User: The target is an insertion element IS150 protein InsJ-like helix-turn-helix domain-containing protein from Planococcaceae, and the binder is an antibody Fv made of a VH and a VL chain.

Target sequence: MPRKRSQSKHHPLETKLKAVNLLIDERVPRMEVAIMNNISLGTLNNWLKRYQIEGVAGLETKAPSKSKKETPIEELERLRVIEQKYYEAQEDIEILKKFRASLEASENQSVSKRSSR

Starting binder: VH: DVQLQESGPSLVKPSQTLSLTCSVTGDSVSSRAQSWIRKFPGNRLEYMGYVTKDGNKLYNPSLKSRISITRDTSKNQYYLDLNSVTTEDTATYYCANNNIEYWGQGTLVTVSA VL: DIVLTQSPATLSVTPGNSVSLSCRASQSVDDDLHWYQQKSHESPRLLIKFASQLQSGIPSRFSGSGSGTDFTLSINSVETEDFGMYFCQQRFDSPATFGGGTKLEIK

Modelled complex:
Amino acid sequence: MPRKRSQSKHHPLETKLKAVNLLIDERVPRMEVAIMNNISLGTLNNWLKRYQIEGVAGLETKAPSKSKKETPIEELERLRVIEQKYYEAQEDIEILKKFRASLEASENQSVSKRSSR
Amino acid sequence: DVQLQESGPSLVKPSQTLSLTCSVTGDSVSSRAQSWIRKFPGNRLEYMGYVTKDGNKLYNPSLKSRISITRDTSKNQYYLDLNSVTTEDTATYYCANNNIEYWGQGTLVTVSA
Amino acid sequence: DIVLTQSPATLSVTPGNSVSLSCRASQSVDDDLHWYQQKSHESPRLLIKFASQLQSGIPSRFSGSGSGTDFTLSINSVETEDFGMYFCQQRFDSPATFGGGTKLEIK
């Protein structure tokens, strides 16, 4: 598998802000922003959603709340979220394969094999 | 107020390199992503490529190795070079910040023998 | 490349009436669909970003809707200054692409 099954990776606030600003302020294509910052499309969309709702505060890492014992319904909802994230990661893998091919064609600074000036 | 202005030749012969300059006033070229767009006869728009604030470049694959976008922060300019032009490269060329709020007025470049 | 198909190619309207312009993408672009206006002898200007967000300085008679593949620009009570070309653009995937345009003209 080209992408490891991840534990949640903590990103510095500066990294999250850079990615969101590339998308919102610099209008870099969404797929390019994801690859420039080495994140999944799902991660980028989550950061954007949180930023749109809470601004910078939505991007800050928060301490996990202590969980109560969850009801069976709460457990099912948590498992559905995990399942959804699994399928999003699989979609991101396919999208990143396309991005890699596009970057190689475009002479992108990070991975382009094309001539440059 | 931010202003962008294209400059360069209006006539280029086939097989030559088309070179255009975008002069920016009211802002630094290093503070925003900078891009080139062209409009063909018949109103078809094509996004040619851009340079991010950090200097990363992305080009339209249809232009492949013919295109280069560069910048000079000391002159507050960025540049388009398109080599090996043909009559199909005849278009109005625009520079713009990639935030899309500020476009230059456009410059018509005709490629003709 | 993601193809954006705009329809109709030409739309004739009497000032004061409302219109809707269509943009259809060949694959989902989420909400990364943006609308530009270009009047004769002018540079394009951004009207709507991210499908529905009105750009600062644009009159509120302009609005955008849609997501995925089907998008609409609406102009409520068209004014004489609104005639010109309208283009949609996607910035979801590289290269960013434009639609073929809709010409809005006086009936």
């Amino acid at each position: 598998m080209p992408r490891k099954r991840s534990q949640s990776k903590h990103h510095p606030l500066e990294t999250k802000l850079k990615a969101v600003n590339l998308l919102i302020d610099e209008r870099v294509p969404r797929m390019e922003v994801a690859i420039m910052n080495n994140i999944s499309l799902g991660t980028l969309n989550n950061w954007l959603k949180r930023y749109q709702i809470e601004g910078v505060a939505g991007l800050e890492t928060k301490a996990p709340s202590k969980s109560k014992k969850e009801t069976p319904i709460e457990e099912l909802e948590r498992l559905r979220v995990i399942e959804q994230k699994y399928y999003e990661a699989q979609e991101d893998i396919e999208i990143l394969k396309k991005f890699r091919a596009s970057l190689e064609a475009s002479e992108n600074q990070s991975v382009s094999k094309r001539s440059s000036r | 107020d931010v202003q962008l202005q294209e400059s360069g030749p209006s006539l280029v012969k086939p097989s030559q390199t088309l070179s255009l300059t975008c002069s920016v006033t009211g802002d630094s070229v290093s503070s925003r992503a900078q891009s080139w767009i062209r409009k063909f006869p018949g109103n078809r728009l094509e996004y040619m490529g851009y340079v991010t604030k950090d200097g990363n470049k992305l080009y339209n694959p249809s232009l492949k190795s013919r295109i280069s976008i560069t910048r000079d922060t000391s002159k507050n300019q960025y540049y388009l070079d398109l080599n090996s032009v043909t009559t199909e490269d005849t278009a109005t060329y625009y520079c713009a910040n990639n935030n899309i709020e500020y476009w230059g007025q456009g410059t018509l470049v005709t490629v003709s023998a | 490349d993601i193809v954006l198909t705009q329809s109709p190619a030409t739309l004739s309207v009497t000032p004061g009436n409302s219109v809707s312009l269509s943009c259809r993408a060949s694959q989902s672009v989420d909400d990364d669909l943006h609308w530009y206006q270009q009047k004769s002898h002018e540079s394009p200007r951004l009207l709507i970003k991210f499908a529905s967000q009105l750009q600062s300085g644009i009159p509120s008679r302009f609005s955008g809707s849609g997501s995925g593949t089907d998008f609409t620009l609406s102009i409520n009570s068209v004014e004489t200054e609104d005639f010109g070309m309208y283009f949609c653009q996607q910035r979801f995937d590289s290269p960013a692409t434009f639609g073929g345009g809709t010409k809005l003209e006086i009936k």

The structures and the outcomes discussed here are both computed, with each predicted complex judged at its interface, and nothing has been measured. Residues are numbered sequentially along each chain.

First, N to G at position 98 of VH, in CDR-H3. The side chain of N98 hydrogen-bonds to the backbone of the target's E26 and R27. Could you possibly give me your verdict on this substitution: a help, a hindrance, or neither for binding the target?

Model: A hindrance, by the predictions: the variant ranks worse than the starting design, which stays the best design so far. G98 keeps only loose contact with the target's D25, E26 and R27, and the binder shifts its position. The hydrogen bond from VL R91 to the backbone of R27 disappears too. Glycine has no side chain to replace the polar amide of N98, which probably accounts for at least part of the loss.

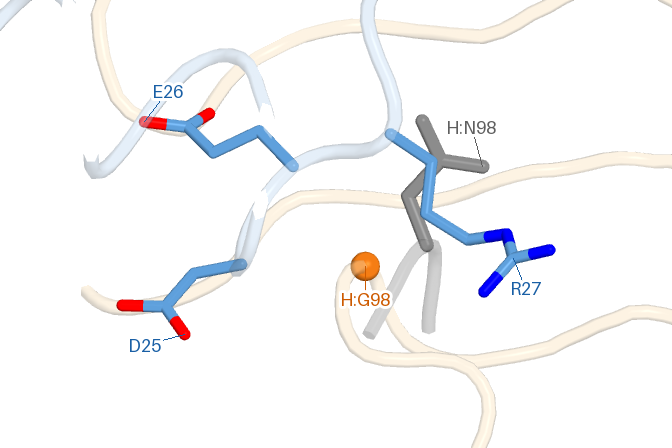
N to G at position 98 of VH, near the target's D25, E26 and R27, with the old side chain in gray, the new residue in orange and the target's residues in blue. Only one of the repeated predictions is pictured each time, with dashes for its possible hydrogen bonds; the text counts only contacts that most of the models share.

User: Next is G to H at position 55 of VH, in CDR-H2. G55 has no steady contact with the target. Does this substitution reduce the binder's predicted affinity for the target?

Model: No, it leaves it about as it is, so G55 stays. H55 makes no steady contact with the target either. VH L58 now packs against the target's P29, but that gain brings no clear predicted benefit. A side chain that doesn't reach the target would be expected to matter little.

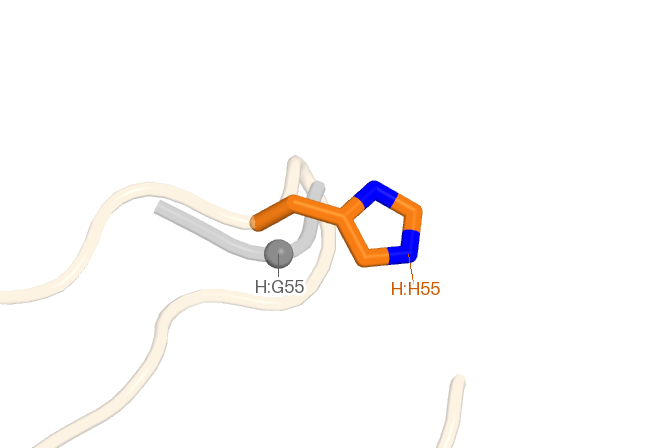
G to H at position 55 of VH, with no target residue close enough to be drawn.

User: Now T to L at position 52 of VH, also in CDR-H2. T52 sits near the target's E26, V28 and M36 but makes only slight contact with them. I'd be much obliged if you could tell me whether this substitution improves the predicted affinity of this binder for the target.

Model: Yes, predicted affinity improves, and T52L is carried forward in the new best design so far. L52 packs against the target's E26 and V28, and the binder settles into a somewhat different position. Leucine is larger and more hydrophobic than threonine, so it likely makes better use of the nonpolar surface that V28 offers.

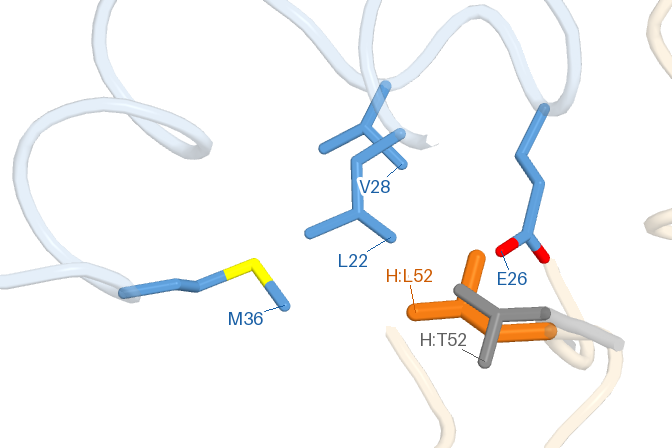
T to L at position 52 of VH, with the target's L22, E26, V28 and M36.

User: With L52 in place, take N to Q at position 99 of VH, in CDR-H3. N99 packs against the target's R27. Could you kindly advise me whether this substitution weakens or strengthens the predicted grip of this binder on the target?

Model: Neither; the predicted grip is essentially unchanged, and N99 is kept. Q99 still packs against R27 and adds hydrogen bonds to D25, to both its side chain and its backbone. Meanwhile, the neighboring VH N98 no longer packs against E26. One plausible reading is that the gain and the loss offset each other, since both residues are polar amides of similar character.

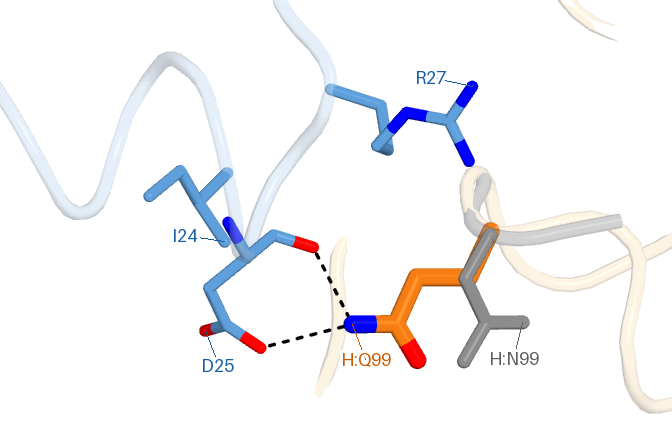
N to Q at position 99 of VH, with the target's I24, D25 and R27.

User: Turning to VL, consider S to Y at position 94, in CDR-L3. S94 lies close to the target's P29 and E32, with only light contact. Does this substitution make the predicted association less stable?

Model: Yes, the association is predicted to be much less stable, and S94 stays. The prediction doesn't settle on a reliable placement for this variant, so there are no new contacts to interpret. Tyrosine is far bulkier than serine, and the space beside P29 and E32 may be too tight for it, though that is only an inference.

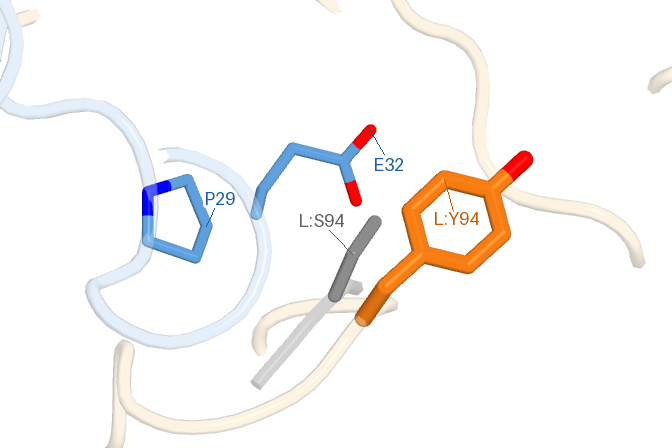
S to Y at position 94 of VL, with the target's P29 and E32.

User: Next is F to E at position 92 of VL, in the same loop. F92 packs against the target's R30, M31 and L41, and its backbone hydrogen-bonds with the backbone of R30 and M31. Could you possibly give me your verdict: a help, a hindrance, or neither for binding?

Model: A hindrance, and a large one in the predictions, so F92 remains. E92 forms a salt bridge with the target's R30 and still packs against it, but the packing on M31 and L41 is gone, as is the backbone hydrogen bond with R30. The binder also shifts. A charged side chain is poorly suited to the nonpolar M31 and L41, and the new salt bridge apparently doesn't make up for that.

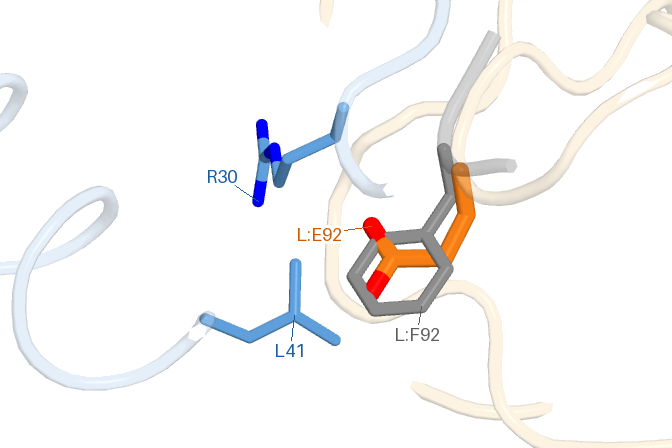
F to E at position 92 of VL, with the target's R30 and L41.

User: What about D to N at position 31 of VL, in CDR-L1? D31 forms a salt bridge with the target's R30. Does this substitution reduce the binder's predicted affinity for the target?

Model: No, it leaves it about as it is, and D31 is retained. N31 replaces the salt bridge with a hydrogen bond to the same arginine, while the binder moves a little. Asparagine is nearly the same size as aspartate and still polar, so it probably keeps enough of the interaction for this one charge not to be decisive.

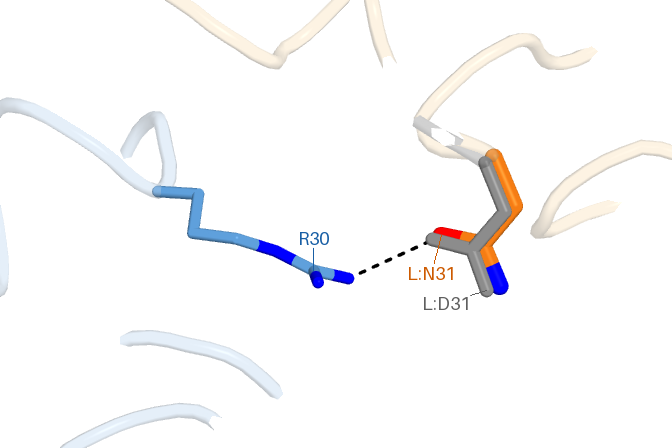
D to N at position 31 of VL, with the target's R30.

User: Back to position 92 of VL, this time F to V. The old residue is the same F92, packed against the target's R30, M31 and L41 and paired through its backbone with R30 and M31. I'd be much obliged if you could tell me whether this substitution improves the predicted affinity.

Model: No, predicted affinity drops sharply, and F92 stays once more. V92 keeps both backbone hydrogen bonds but loses the side-chain packing on all three target residues. The binder shifts, and VL D93 no longer packs against M31. Valine is hydrophobic but much smaller than phenylalanine, so it likely can't fill the same space. The backbone pairing alone doesn't appear to be enough.

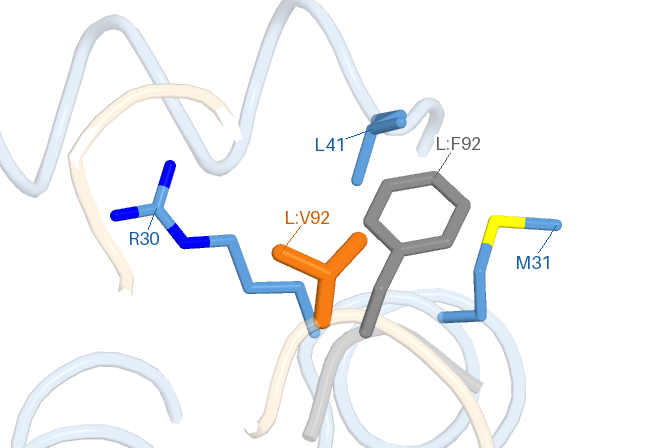
F to V at position 92 of VL, with the target's R30, M31 and L41.

User: Now K to D at position 53 of VH, in CDR-H2. K53 forms a salt bridge with the target's D25, packs against E26 and makes a hydrogen bond to E26 through its own backbone. Could you kindly advise me whether this substitution weakens or strengthens the predicted grip on the target?

Model: It weakens it severely in the predictions, so K53 is kept. No dependable placement emerges for the variant, which leaves no new contacts to describe. The likely problem is charge: the substitution puts an acid where a base had faced the acidic D25 and E26, turning attraction into repulsion.

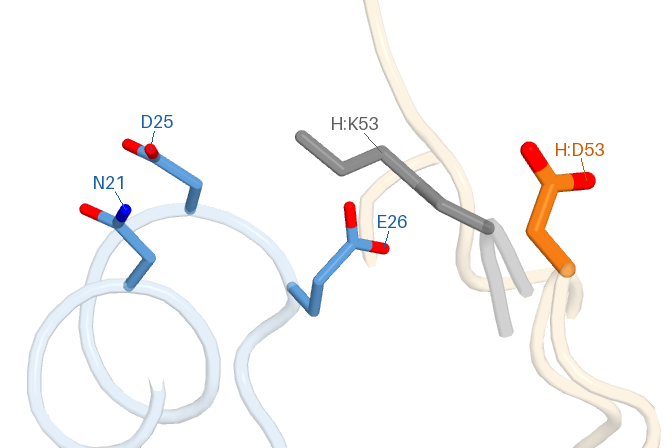
K to D at position 53 of VH, with the target's N21, D25 and E26.

User: Position 92 of VL again, now F to W. F92 still packs against the target's R30, M31 and L41 and pairs through its backbone with R30 and M31. Does this substitution make the predicted association less stable?

Model: No, predicted stability is about the same, and F92 is kept. W92 preserves the packing on all three target residues and both backbone hydrogen bonds. Elsewhere, as the binder shifts, VH N99 gains a hydrogen bond to D25 and packs against it, while VH N98 stops packing against E26. Tryptophan is also large and aromatic, which probably explains why it can stand in for phenylalanine here.

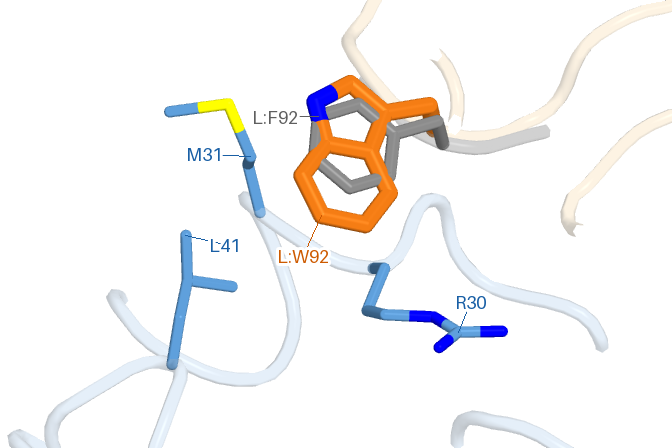
F to W at position 92 of VL, with the target's R30, M31 and L41.

User: Next to it is R to T at position 91 of VL. The side chain of R91 hydrogen-bonds to the backbone of the target's R27 and packs against that residue, although the two carry like charges. Its backbone also pairs with that of R30. Could you possibly give me your verdict: a help, a hindrance, or neither for binding?

Model: A help, according to the predictions, and R91T joins T52L in the new best design so far. T91 still packs against R27 and keeps the backbone pairing with R30, but the side-chain hydrogen bond is lost. The binder shifts, VL H34 now packs against R27, and VH L52 gives up its contact with V28. Removing a positive charge from beside the target's own arginine likely eases repulsion, which may outweigh the lost hydrogen bond.

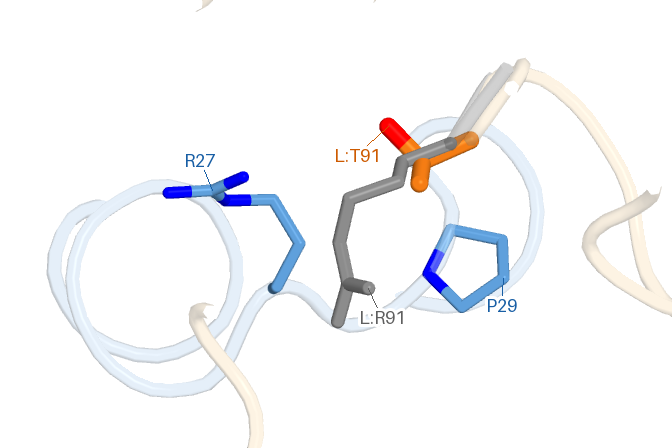
R to T at position 91 of VL, with the target's R27 and P29.

User: With both changes in place, consider I to L at position 100 of VH, in CDR-H3. I100 has no steady contact with the target. Does this substitution reduce the binder's predicted affinity?

Model: No, it raises it, and I100L is carried forward with T52L and R91T. L100 doesn't touch the target steadily either. What changes is around it: the binder shifts, the backbone of VH A33 hydrogen-bonds to the target's E26, and VL S94 packs against E32. Any benefit would therefore have to be indirect, and the contacts don't show how leucine, a residue of the same size and polarity as isoleucine, brings it about.

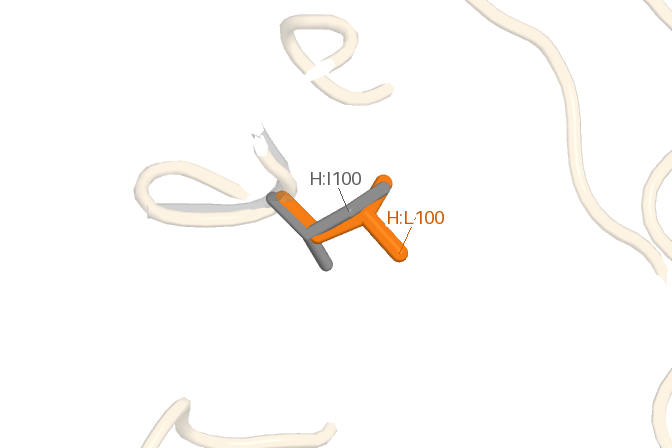
I to L at position 100 of VH, with no target residue close enough to be drawn.

User: Returning to position 53 of VH, how about K to R? In this design K53 forms a salt bridge with the target's E26. I'd be much obliged if you could tell me whether this substitution improves the predicted affinity.

Model: No, predicted affinity holds steady, and K53 stays. R53 lies only loosely near the target's E26, Q90 and E94, and the binder shifts. The salt bridge is no longer seen, yet the positive charge remains in an acidic neighborhood. That may be why arginine is tolerated where aspartate was not.

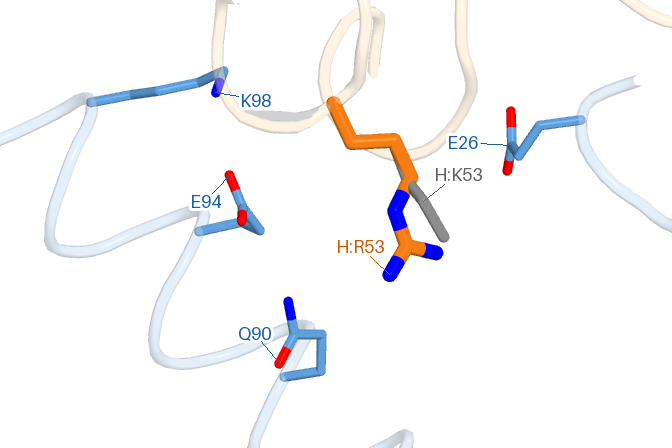
K to R at position 53 of VH, with the target's E26, Q90, E94 and K98.

User: Then N to Q at position 56 of VH, in CDR-H2. N56 makes no steady contact with the target. Could you kindly advise me whether this substitution weakens or strengthens the predicted grip?

Model: Neither; the grip is predicted to be essentially unchanged, so N56 remains. The longer Q56 just reaches the target's M36, while the binder shifts and VL S94 loses its packing on E32. A polar amide has little to offer a nonpolar methionine, so a weak contact of this kind would not be expected to add much.

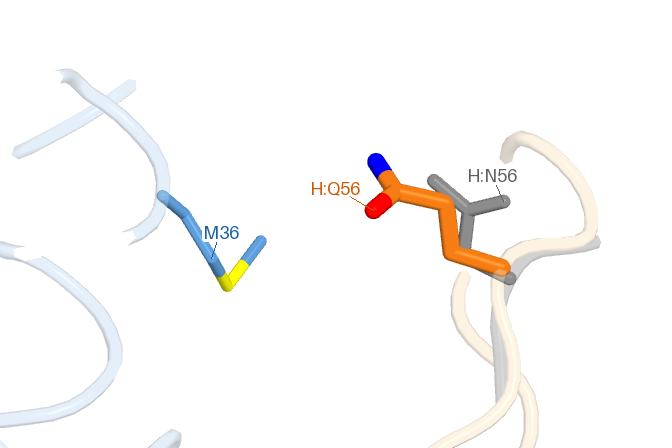
N to Q at position 56 of VH, with the target's M36.

User: Consider D to Q at position 93 of VL, in CDR-L3. D93 packs against the target's M31. Does this substitution make the predicted association less stable?

Model: No, predicted stability is about the same, and D93 is kept. Q93 still packs against M31 and, after a shift of the binder, reaches F99 as well. The extra contact brings no clear gain. Since the uncharged side chain does as well as the acid, a negative charge is probably not essential here.

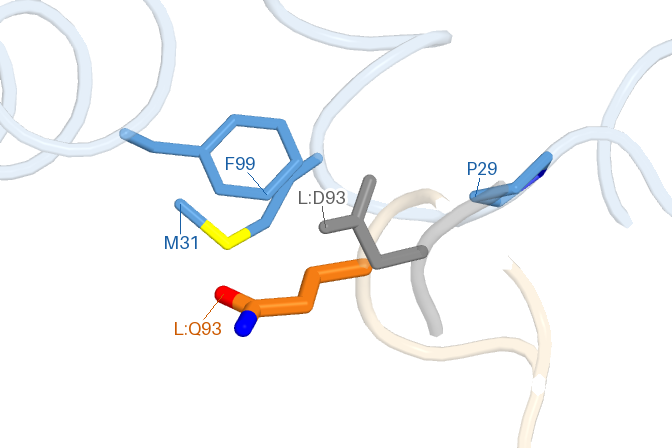
D to Q at position 93 of VL, with the target's P29, M31 and F99.

User: And S to A at position 94 of VL? In the best design so far, S94 packs against the target's E32. Could you possibly give me your verdict: a help, a hindrance, or neither?

Model: Neither, really, in the predictions, and S94 is retained. A94 packs against P29 instead of E32, and with the accompanying shift VH L52 loses its contact with M36. Alanine is about as small as serine, so the site probably accepts either, whereas the much larger tyrosine fared badly.

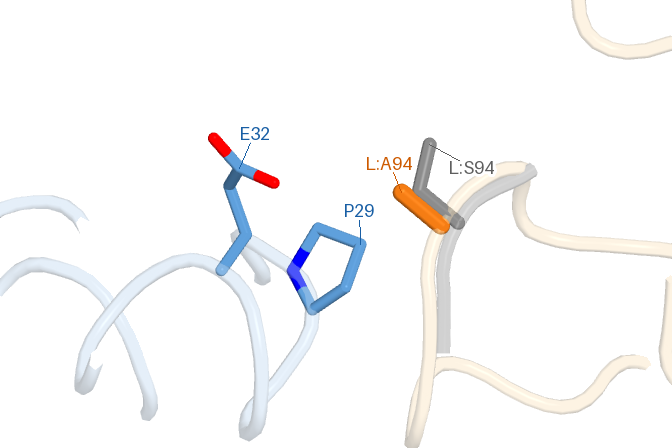
S to A at position 94 of VL, with the target's P29 and E32.

User: Which design comes out on top, then?

Model: The one carrying T52L and I100L in VH and R91T in VL. It is predicted to bind far better than the starting design, with a confidently modelled interface, though whether it really binds is unknown.

Final binder: VH: DVQLQESGPSLVKPSQTLSLTCSVTGDSVSSRAQSWIRKFPGNRLEYMGYVLKDGNKLYNPSLKSRISITRDTSKNQYYLDLNSVTTEDTATYYCANNNLEYWGQGTLVTVSA VL: DIVLTQSPATLSVTPGNSVSLSCRASQSVDDDLHWYQQKSHESPRLLIKFASQLQSGIPSRFSGSGSGTDFTLSINSVETEDFGMYFCQQTFDSPATFGGGTKLEIK

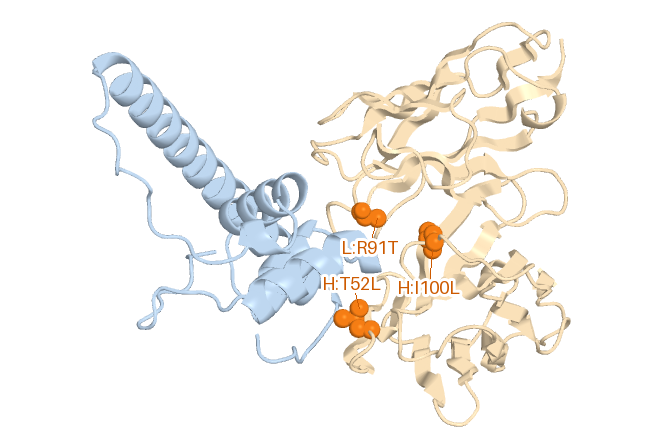
The whole final complex, with the target in pale blue, the binder in pale orange and the side chains that differ from the start as orange spheres.

User: What does this target want from a binder?

Model: The predictions favor a binder that grips the stretch from D25 to E32 with a few well-matched side chains.

At VL 92, they favor a large aromatic residue against R30, M31 and L41. Phenylalanine and tryptophan do equally well, while valine and glutamate fall far behind. At VH 53, facing D25 and E26, they favor a positive charge: lysine or arginine, not aspartate. At VH 98, asparagine is preferred to glycine, probably for its polar contact with the target's backbone.

At VH 52, a hydrophobic leucine is favored over threonine, although its exact partners among E26, V28 and M36 vary from one model to the next. At VL 91, beside R27, a small uncharged threonine is favored over arginine. VL 94 should stay small: serine and alanine are level, and tyrosine is strongly disfavored.

Other positions are more forgiving. VL 31 accepts aspartate or asparagine near R30, VL 93 accepts aspartate or glutamine, and VH 99 accepts asparagine or glutamine. Changes at VH 55 and 56 make little difference. Leucine at VH 100 is favored without touching the target, so its benefit remains unexplained.

What to avoid, then, is an acid facing D25 and E26, extra positive charge beside R27, bulk at VL 94, and the loss of the aromatic side chain at VL 92. A new contact is not a gain in itself: several variants here add one and are predicted to bind no better.